# Mutations in a minibinder directed at a DinB family protein

A lone tryptophan marked the binding site on the target, a DinB family protein from Bacillaceae. It lay on a helix among leucines and glutamates, and the site also took in the N-terminal helix and a leucine-rich stretch flanked by charged loops. The binder was a helical minibinder of 67 residues. All structures were computed, and every statement about binding is a prediction drawn from a modeled interface rather than a measurement.

Target sequence: MLDFELKSIEMIRNKVLVTIDGLSDEQLNKKVSEDRWSVAQLLNHLYTSEQGFTSLIKAGLENPESKEAKKRPLLLMLDRSQKVKVPDELAPTDVFMTKEKLLQCLSESREGLLKVLNEMDDNEENYTKGIPNPVFKYLNLAQSVEFIGLHELRHWEQLNEIIIDSFYVPVAN

Starting binder sequence: SFLVLLNDKEKRIFRRLLKKIEVMSSSEAMERTQEAYNATSDDDLRMALIVLYMYFAKRQRRERAAQ

Folding the sequences together gives this model.
Amino acid sequence: MLDFELKSIEMIRNKVLVTIDGLSDEQLNKKVSEDRWSVAQLLNHLYTSEQGFTSLIKAGLENPESKEAKKRPLLLMLDRSQKVKVPDELAPTDVFMTKEKLLQCLSESREGLLKVLNEMDDNEENYTKGIPNPVFKYLNLAQSVEFIGLHELRHWEQLNEIIIDSFYVPVAN
Amino acid sequence: SFLVLLNDKEKRIFRRLLKKIEVMSSSEAMERTQEAYNATSDDDLRMALIVLYMYFAKRQRRERAAQ
Repeated sequence: MLDFELKSIEMIRNKVLVTIDGLSDEQLNKKVSEDRWSVAQLLNHLYTSEQGFTSLIKAGLENPESKEAKKRPLLLMLDRSQKVKVPDELAPTDVFMTKEKLLQCLSESREGLLKVLNEMDDNEENYTKGIPNPVFKYLNLAQSVEFIGLHELRHWEQLNEIIIDSFYVPVAN
Repeated sequence: SFLVLLNDKEKRIFRRLLKKIEVMSSSEAMERTQEAYNATSDDDLRMALIVLYMYFAKRQRRERAAQ
């Protein structure tokens, strides 16, 4: 029931990990401008967001009065012309973080998600009920896991832009 | 970059869609790609359609930046 969604979040996470593998701690925390995130701040956003989305899934699974989910245009998450505002309490802090710590936090947020999914009751209601979502109001469980992946994929494109803007000169050819 | 391995049937479906939508505006192509994504249960095709959507979303951003 969640085979595609779990494969997708794993593949997307691996792209993020490969993308940062060659960066030093100093490069991860470098800010090129005051109003743009460092790589470390973006990674912080990823794991704190995953923790938040996991909490919404858990609350939705435990709620006996959930609304029915509808088909949603989830690929809109990949349309970066659409603003997705970060609430102030979810905005990353400007604290230096080592690669080791960032990788640990990313692993822990993923482990937290997988734990909720492994421990849930395997009944049809838990796969069809509406789970709260900050962008689409209500998603079913499969859509909620897919959303986590698409949110991370959206930021993977942003991650590549930050790295290019921070450390490379465009090649004119 | 995303590597998606498609069998011959999946390649034909993907290429047929791409030929139809590549001549559309980026916004229309994105809508058609989203519809195709919602209409299939083929997991490898769904992943390829994610990549296709990203392509047209990037094209749209480049077009708007050139204005």

Each variant was made from and compared with the parent, meaning the best design at that point. Mutations always refer to the binder, and target residues are identified as such.

(1) K58I, in helix 3, left predicted binding about the same. The lysine had formed a salt bridge with target E157, and the isoleucine rested against that glutamate instead. Binder R61 gained contact with target R80, while binder M54 lost contact with target E157. The salt bridge appeared dispensable, perhaps because the new packing offset its loss. The starting design remained the parent.

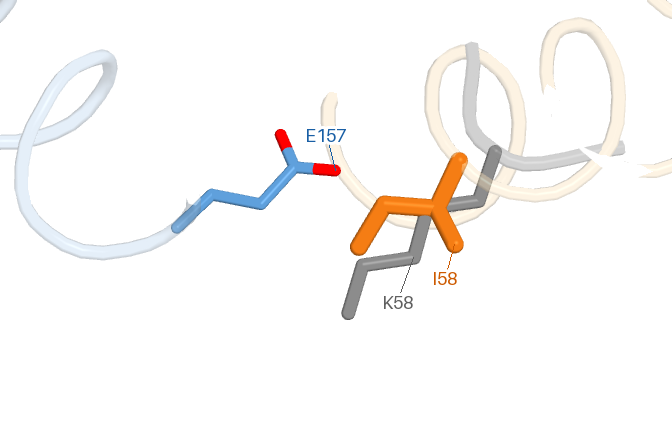
K58I beside target E157, with the old side chain in gray, the new one in orange and the target residue in blue. In every panel, a dashed line is a polar contact in that particular model; the text follows the consensus of the predictions, so the two can differ.

(2) A39E in helix 2 and Q60K in helix 3 together ranked higher. The glutamine had only grazed target D79 and S81, whereas the lysine made a salt bridge with the first and a hydrogen bond with the second; binder R64 gave up its own bond to that serine. The new E39 brushed target K71, where alanine had made no lasting contact. Both mutations placed a charge near an opposite one, which may explain the gain, but neither was tested alone here. This variant became the parent.

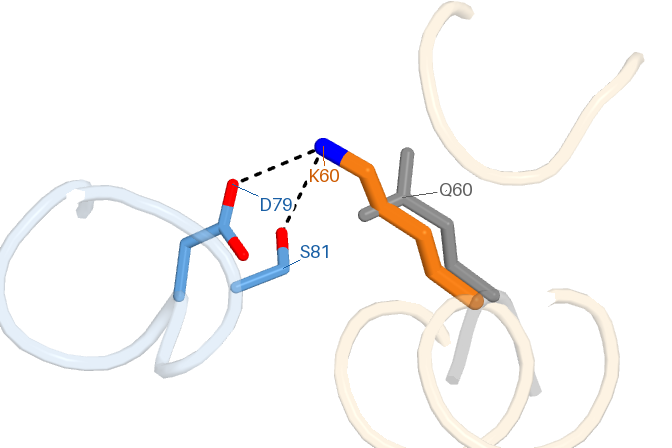
Q60K with target D79 and S81.

(3) Combining N38S in helix 2 with D43E in helix 3 made little difference to the ranking. The serine kept a marginal contact with target K71 but none with target R72. The longer acid at position 43 still lay against target F4 and reached target K7 to form a salt bridge, yet it also came close to the like charge of target D3. Attraction and repulsion may have canceled. A salt bridge also appeared between binder K58 and target E157. Neither mutation was kept.

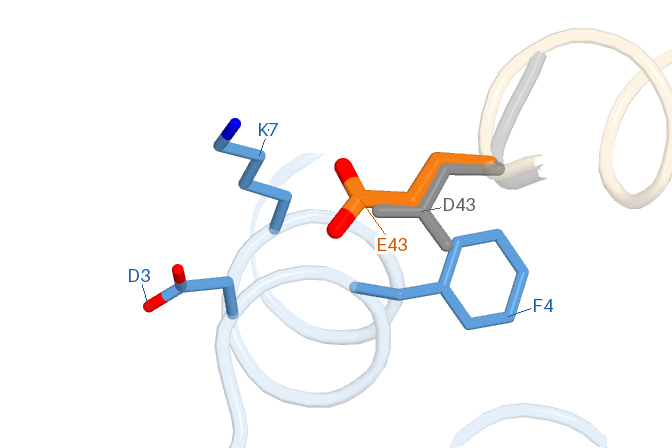
D43E with target D3, F4 and K7.

(4) N38S by itself ranked level with the parent and was not retained. The asparagine had only skimmed target K71 and R72, and the shorter serine made no consistent contact, suggesting that this side chain contributed little to the interface.

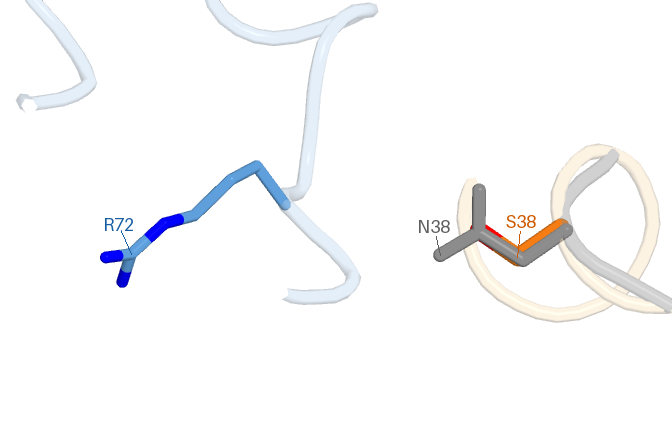
N38S shown with target R72.

(5) D43N produced neither a predicted gain nor a loss. Asparagine, similar in shape to aspartate but uncharged, sat against target F4 as its predecessor had. The negative charge at this helix 3 position therefore seemed unnecessary, and the parent was unchanged.

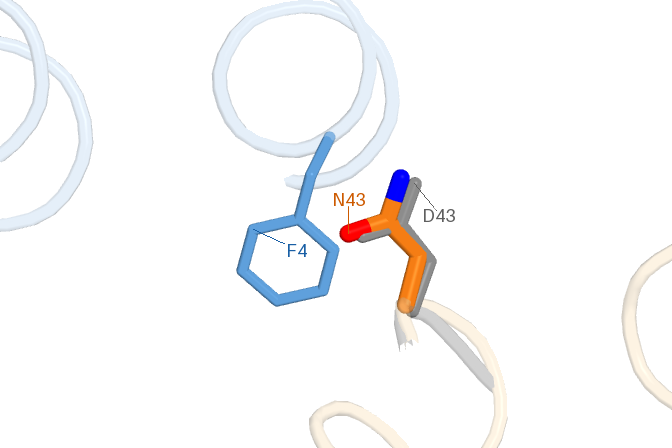
D43N next to target F4.

(6) Y37G, in helix 2, caused a large predicted loss. The tyrosine had packed against target L75 and E146 and hydrogen-bonded to the glutamate, and glycine preserved none of this. New contacts from binder I50 to target F4 and from binder R64 to target S81 did not compensate. The loss probably reflected removal of a side chain suited to both a nonpolar and an acidic neighbor, although glycine may also have loosened the helix. The tyrosine was kept.

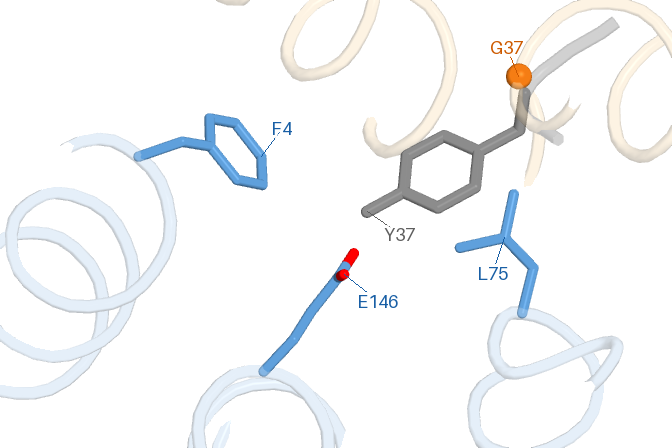
Y37G with target F4, L75 and E146.

(7) With M30R, also in helix 2, predicted binding was much weaker. The methionine had lain against target D79, and the arginine formed a salt bridge with it, while binder K58 gained another with target E157. These apparently favorable contacts did not explain the result. One possibility was that a bulky charged group cost more to remove from water than the ion pair returned. The variant was discarded.

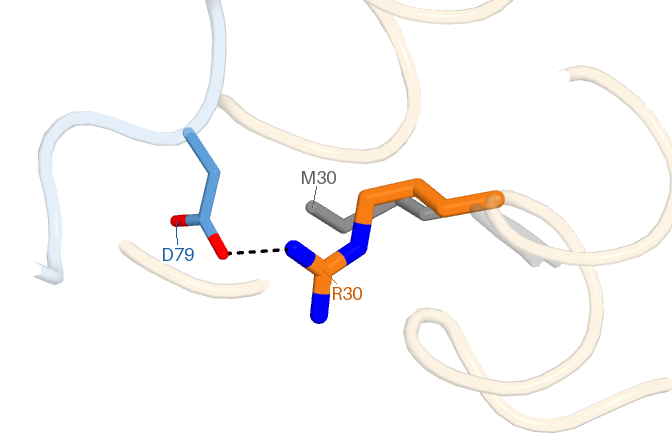
M30R beside target D79.

(8) I21Y, in helix 1, ranked far higher and became the new parent. Neither isoleucine nor tyrosine made sustained contact with the target, and the interface changed elsewhere. In the binder's N-terminal loop, F2 gained packing against target W156 and E157, and V4 gained a backbone hydrogen bond to target K15. Binder M47 and M54 lost contact with target S8 and E157, respectively. The tyrosine may have altered packing within the binder and so repositioned the loop, although the contacts did not establish a mechanism.

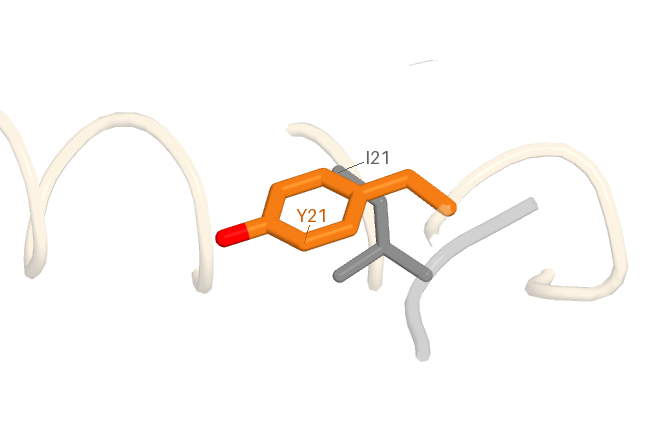
I21Y, with no target residue near enough to be drawn.

(9) The pair Y37M in helix 2 and R61Y in helix 3 ranked lower and was dropped. Methionine kept the contact with target L75 but lost both the packing and the hydrogen bond to target E146. The arginine had bridged to target E157 and lain along target R80 and S81, despite the like charge of the former; its replacement only grazed the serine. Nearby contacts shifted too, including loss of the bond from binder K60 to target S81. Each mutation removed a polar link to a target glutamate, so either could have been responsible.

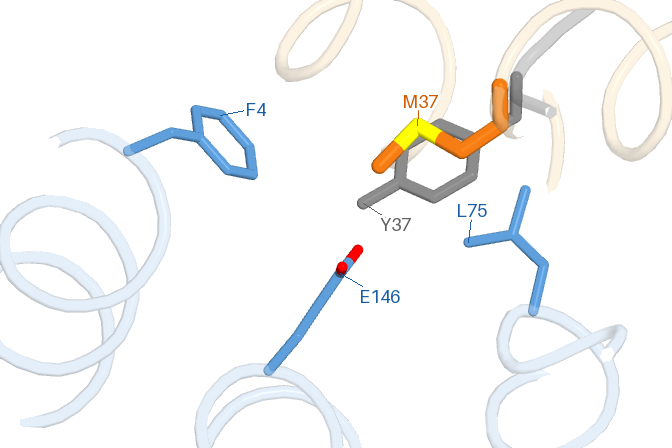
Y37M with target F4, L75 and E146.

(10) L5I, in the N-terminal loop, had no clear effect on predicted binding. Leucine had touched target M11, L153 and W156, and isoleucine retained the methionine and tryptophan contacts. Binder F2 also lost its contact with that tryptophan. This nonpolar patch seemed to accept either isomer, and leucine stayed in the parent.

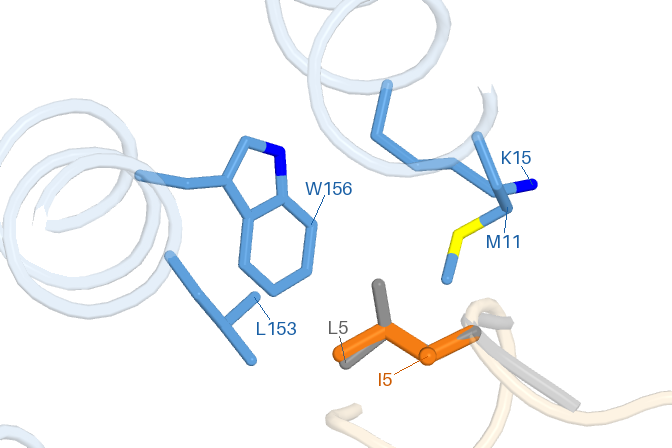
L5I among target M11, K15, L153 and W156.

(11) A variant carrying D43E and Y55E, both in helix 3, ranked about the same as the parent. E43 again added a salt bridge with target K7 while staying against target F4 and near target D3, but binder R46 lost its bridge to target E5. One ion pair may simply have replaced another. Position 55 did not engage the target with either side chain. Neither mutation was carried forward.

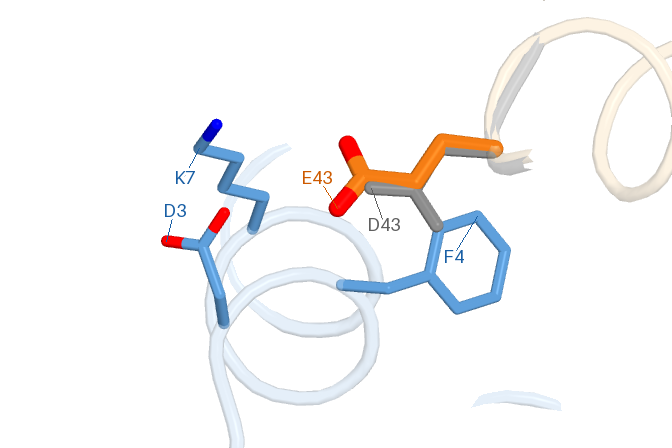
D43E alongside target D3, F4 and K7.

(12) K60Q, a return to the starting residue, left the ranking essentially unchanged. The salt bridge with target D79 and the hydrogen bond to target S81 gave way to glancing contacts. Binder N38 gained packing against target K71, and binder Y53 lost contact with target L76. The lysine thus appeared unnecessary in this background, a reason not to credit it alone for the gain in variant 2. The parent nevertheless kept K60.

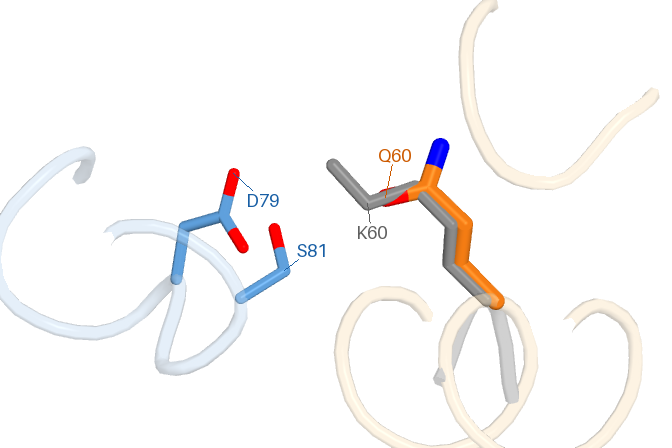
K60Q with target D79 and S81.

(13) M54H, in helix 3, was neutral for predicted binding and was not adopted. Methionine had packed against target L78, L153 and W156, whereas histidine leaned on target E157 and hydrogen-bonded to it. Among other shifts, binder F2 reached target L153 and binder N38 bonded to the backbone of target R72, while binder V4 lost contact with target W156. The new interactions may have balanced the lost nonpolar packing.

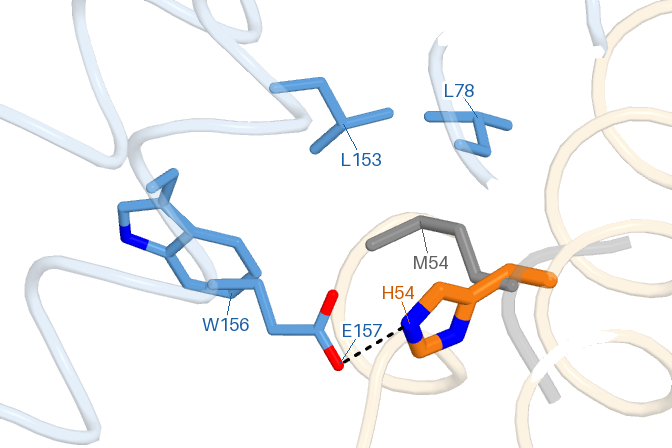
M54H with target L78, L153, W156 and E157.

(14) Two charge reversals, E39R in helix 2 and R64E in helix 3, gave no appreciable change in rank. Position 39 lost its faint contact with target K71, and position 64 remained only just in touch with target S81. Both seemed too peripheral for their charges to matter much, though opposing effects could not be excluded. The parent stood.

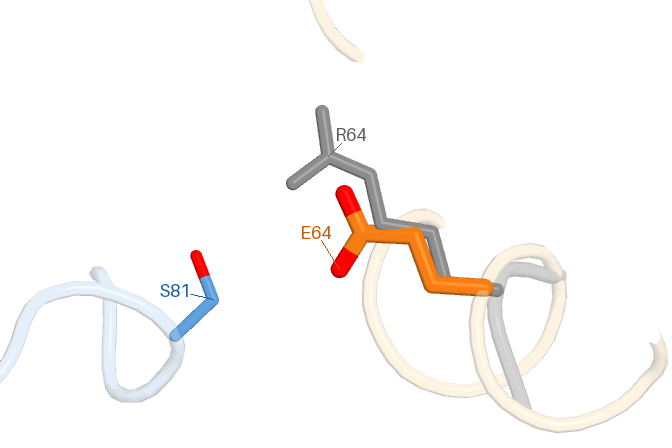
R64E near target S81.

(15) M54F weakened predicted binding and was rejected. Phenylalanine kept the contacts with target L78 and L153 but met target E157 in place of W156, and binder Y53 lost contact with target D79. Since histidine had also given up the tryptophan without penalty, that loss alone was an unlikely cause. More plausibly, the large rigid ring fitted poorly beside a glutamate to which, unlike histidine, it could not hydrogen-bond.

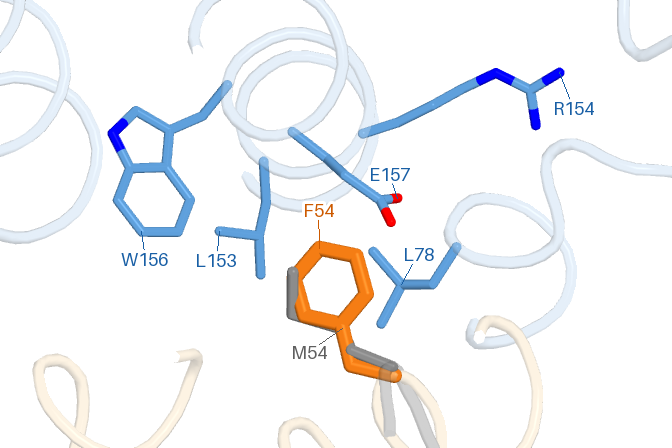
M54F with target L78, L153, R154, W156 and E157.

(16) Q34V, in helix 2, ranked on a par with the parent. Glutamine had packed against target P73 and L75 and hydrogen-bonded to the backbone of target L74 and L75, while valine touched only the proline. The contacts did not explain this tolerance, although hydrogen bonds that merely replace bonds to water often add little. Glutamine was retained.

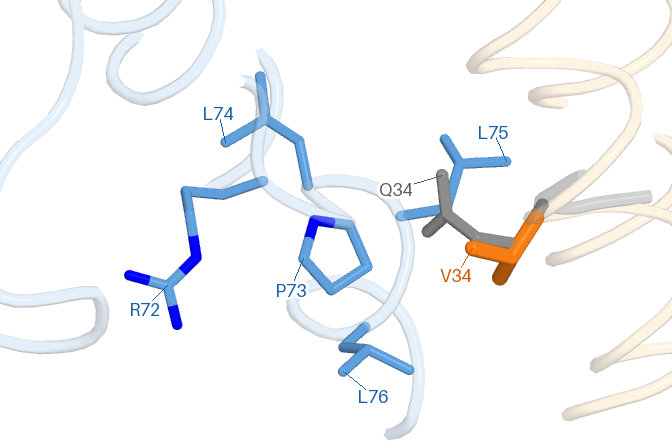
Q34V with target R72, P73, L74, L75 and L76.

(17) Predicted binding held steady with R64F, near the end of helix 3. The arginine had just skirted target S81, and the phenylalanine found no stable partner. An aromatic ring apparently offered nothing at this edge of the site, and the mutation was set aside.

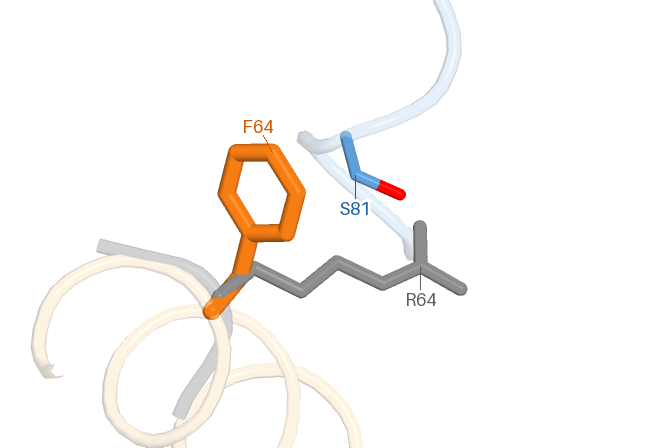
R64F shown with target S81.

(18) V4S in the N-terminal loop, paired with K60Q in helix 3, ranked neither better nor worse. Serine lost the valine's packing against target W156 but kept the backbone hydrogen bond to target K15, an interaction that need not depend on the side chain. Glutamine again made only slight contact with target D79 and S81, and binder Y53 again lost target L76. Both changes seemed tolerable, but neither was kept.

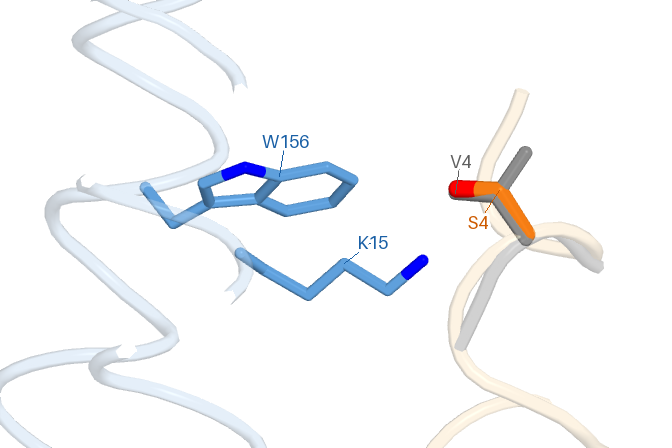
V4S with target K15 and W156.

(19) D43L and R61A, both in helix 3, brought a predicted loss. Leucine kept the contact with target F4 and removed the like-charge approach to target D3. Alanine lost all of the arginine's contacts, including the salt bridge with target E157. Binder R46, M54 and K60 also lost their links to target E5, W156 and S81, respectively. R61A was the likelier cause, because position 43 had tolerated other residues and variant 9 had also ranked lower without R61, but no variant isolated it. The parent was retained.

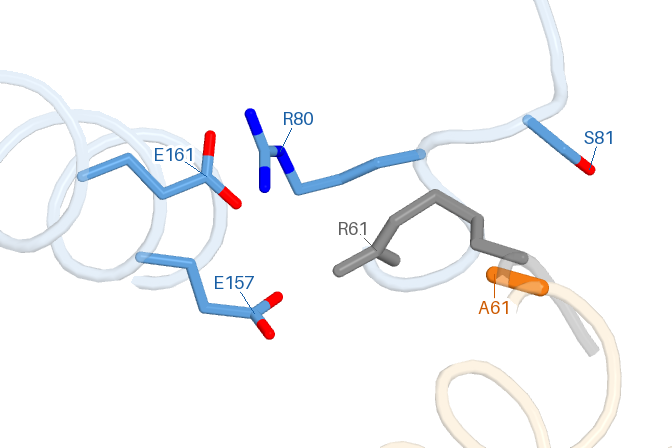
R61A with target R80, S81, E157 and E161.

The best design overall was variant 8, which carried A39E, Q60K and I21Y. It ranked far higher than the starting design, and its interface was predicted with confidence.

Final binder sequence: SFLVLLNDKEKRIFRRLLKKYEVMSSSEAMERTQEAYNETSDDDLRMALIVLYMYFAKRKRRERAAQ

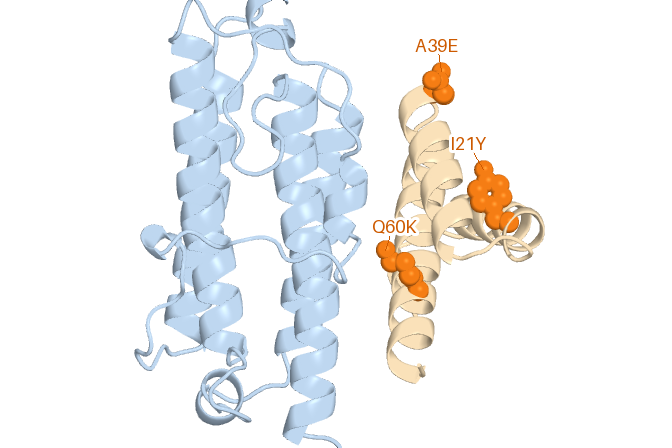
The whole final complex, with the target in pale blue, the binder in pale orange and the side chains that differ from the start as orange spheres.

The predictions favored a binder that kept two helix 2 residues: a tyrosine at position 37, combining packing against target L75 with a hydrogen bond to target E146, and an uncharged methionine at position 30 against target D79. In helix 3, position 54 suited either a flexible nonpolar side chain on target L78, L153 and W156 or a histidine bonded to target E157. An arginine at position 61, bridging to the same glutamate, was probably useful. Binder R46, M47, I50 and Y53 supplied further salt bridges and packing, but were never mutated.

The largest predicted gain came from tyrosine at position 21, outside the interface, in a design whose N-terminal loop laid nonpolar side chains over target M11, L153 and W156. Positions 4, 5, 34, 38, 39, 43, 55, 58, 60 and 64 each accepted at least one substitution with little effect, and an extra salt bridge was no reliable route to stronger predicted binding. The changes that the predictions disfavored were removal of the tyrosine side chain at position 37, arginine at position 30, phenylalanine at position 54 and, less certainly, replacement of R61.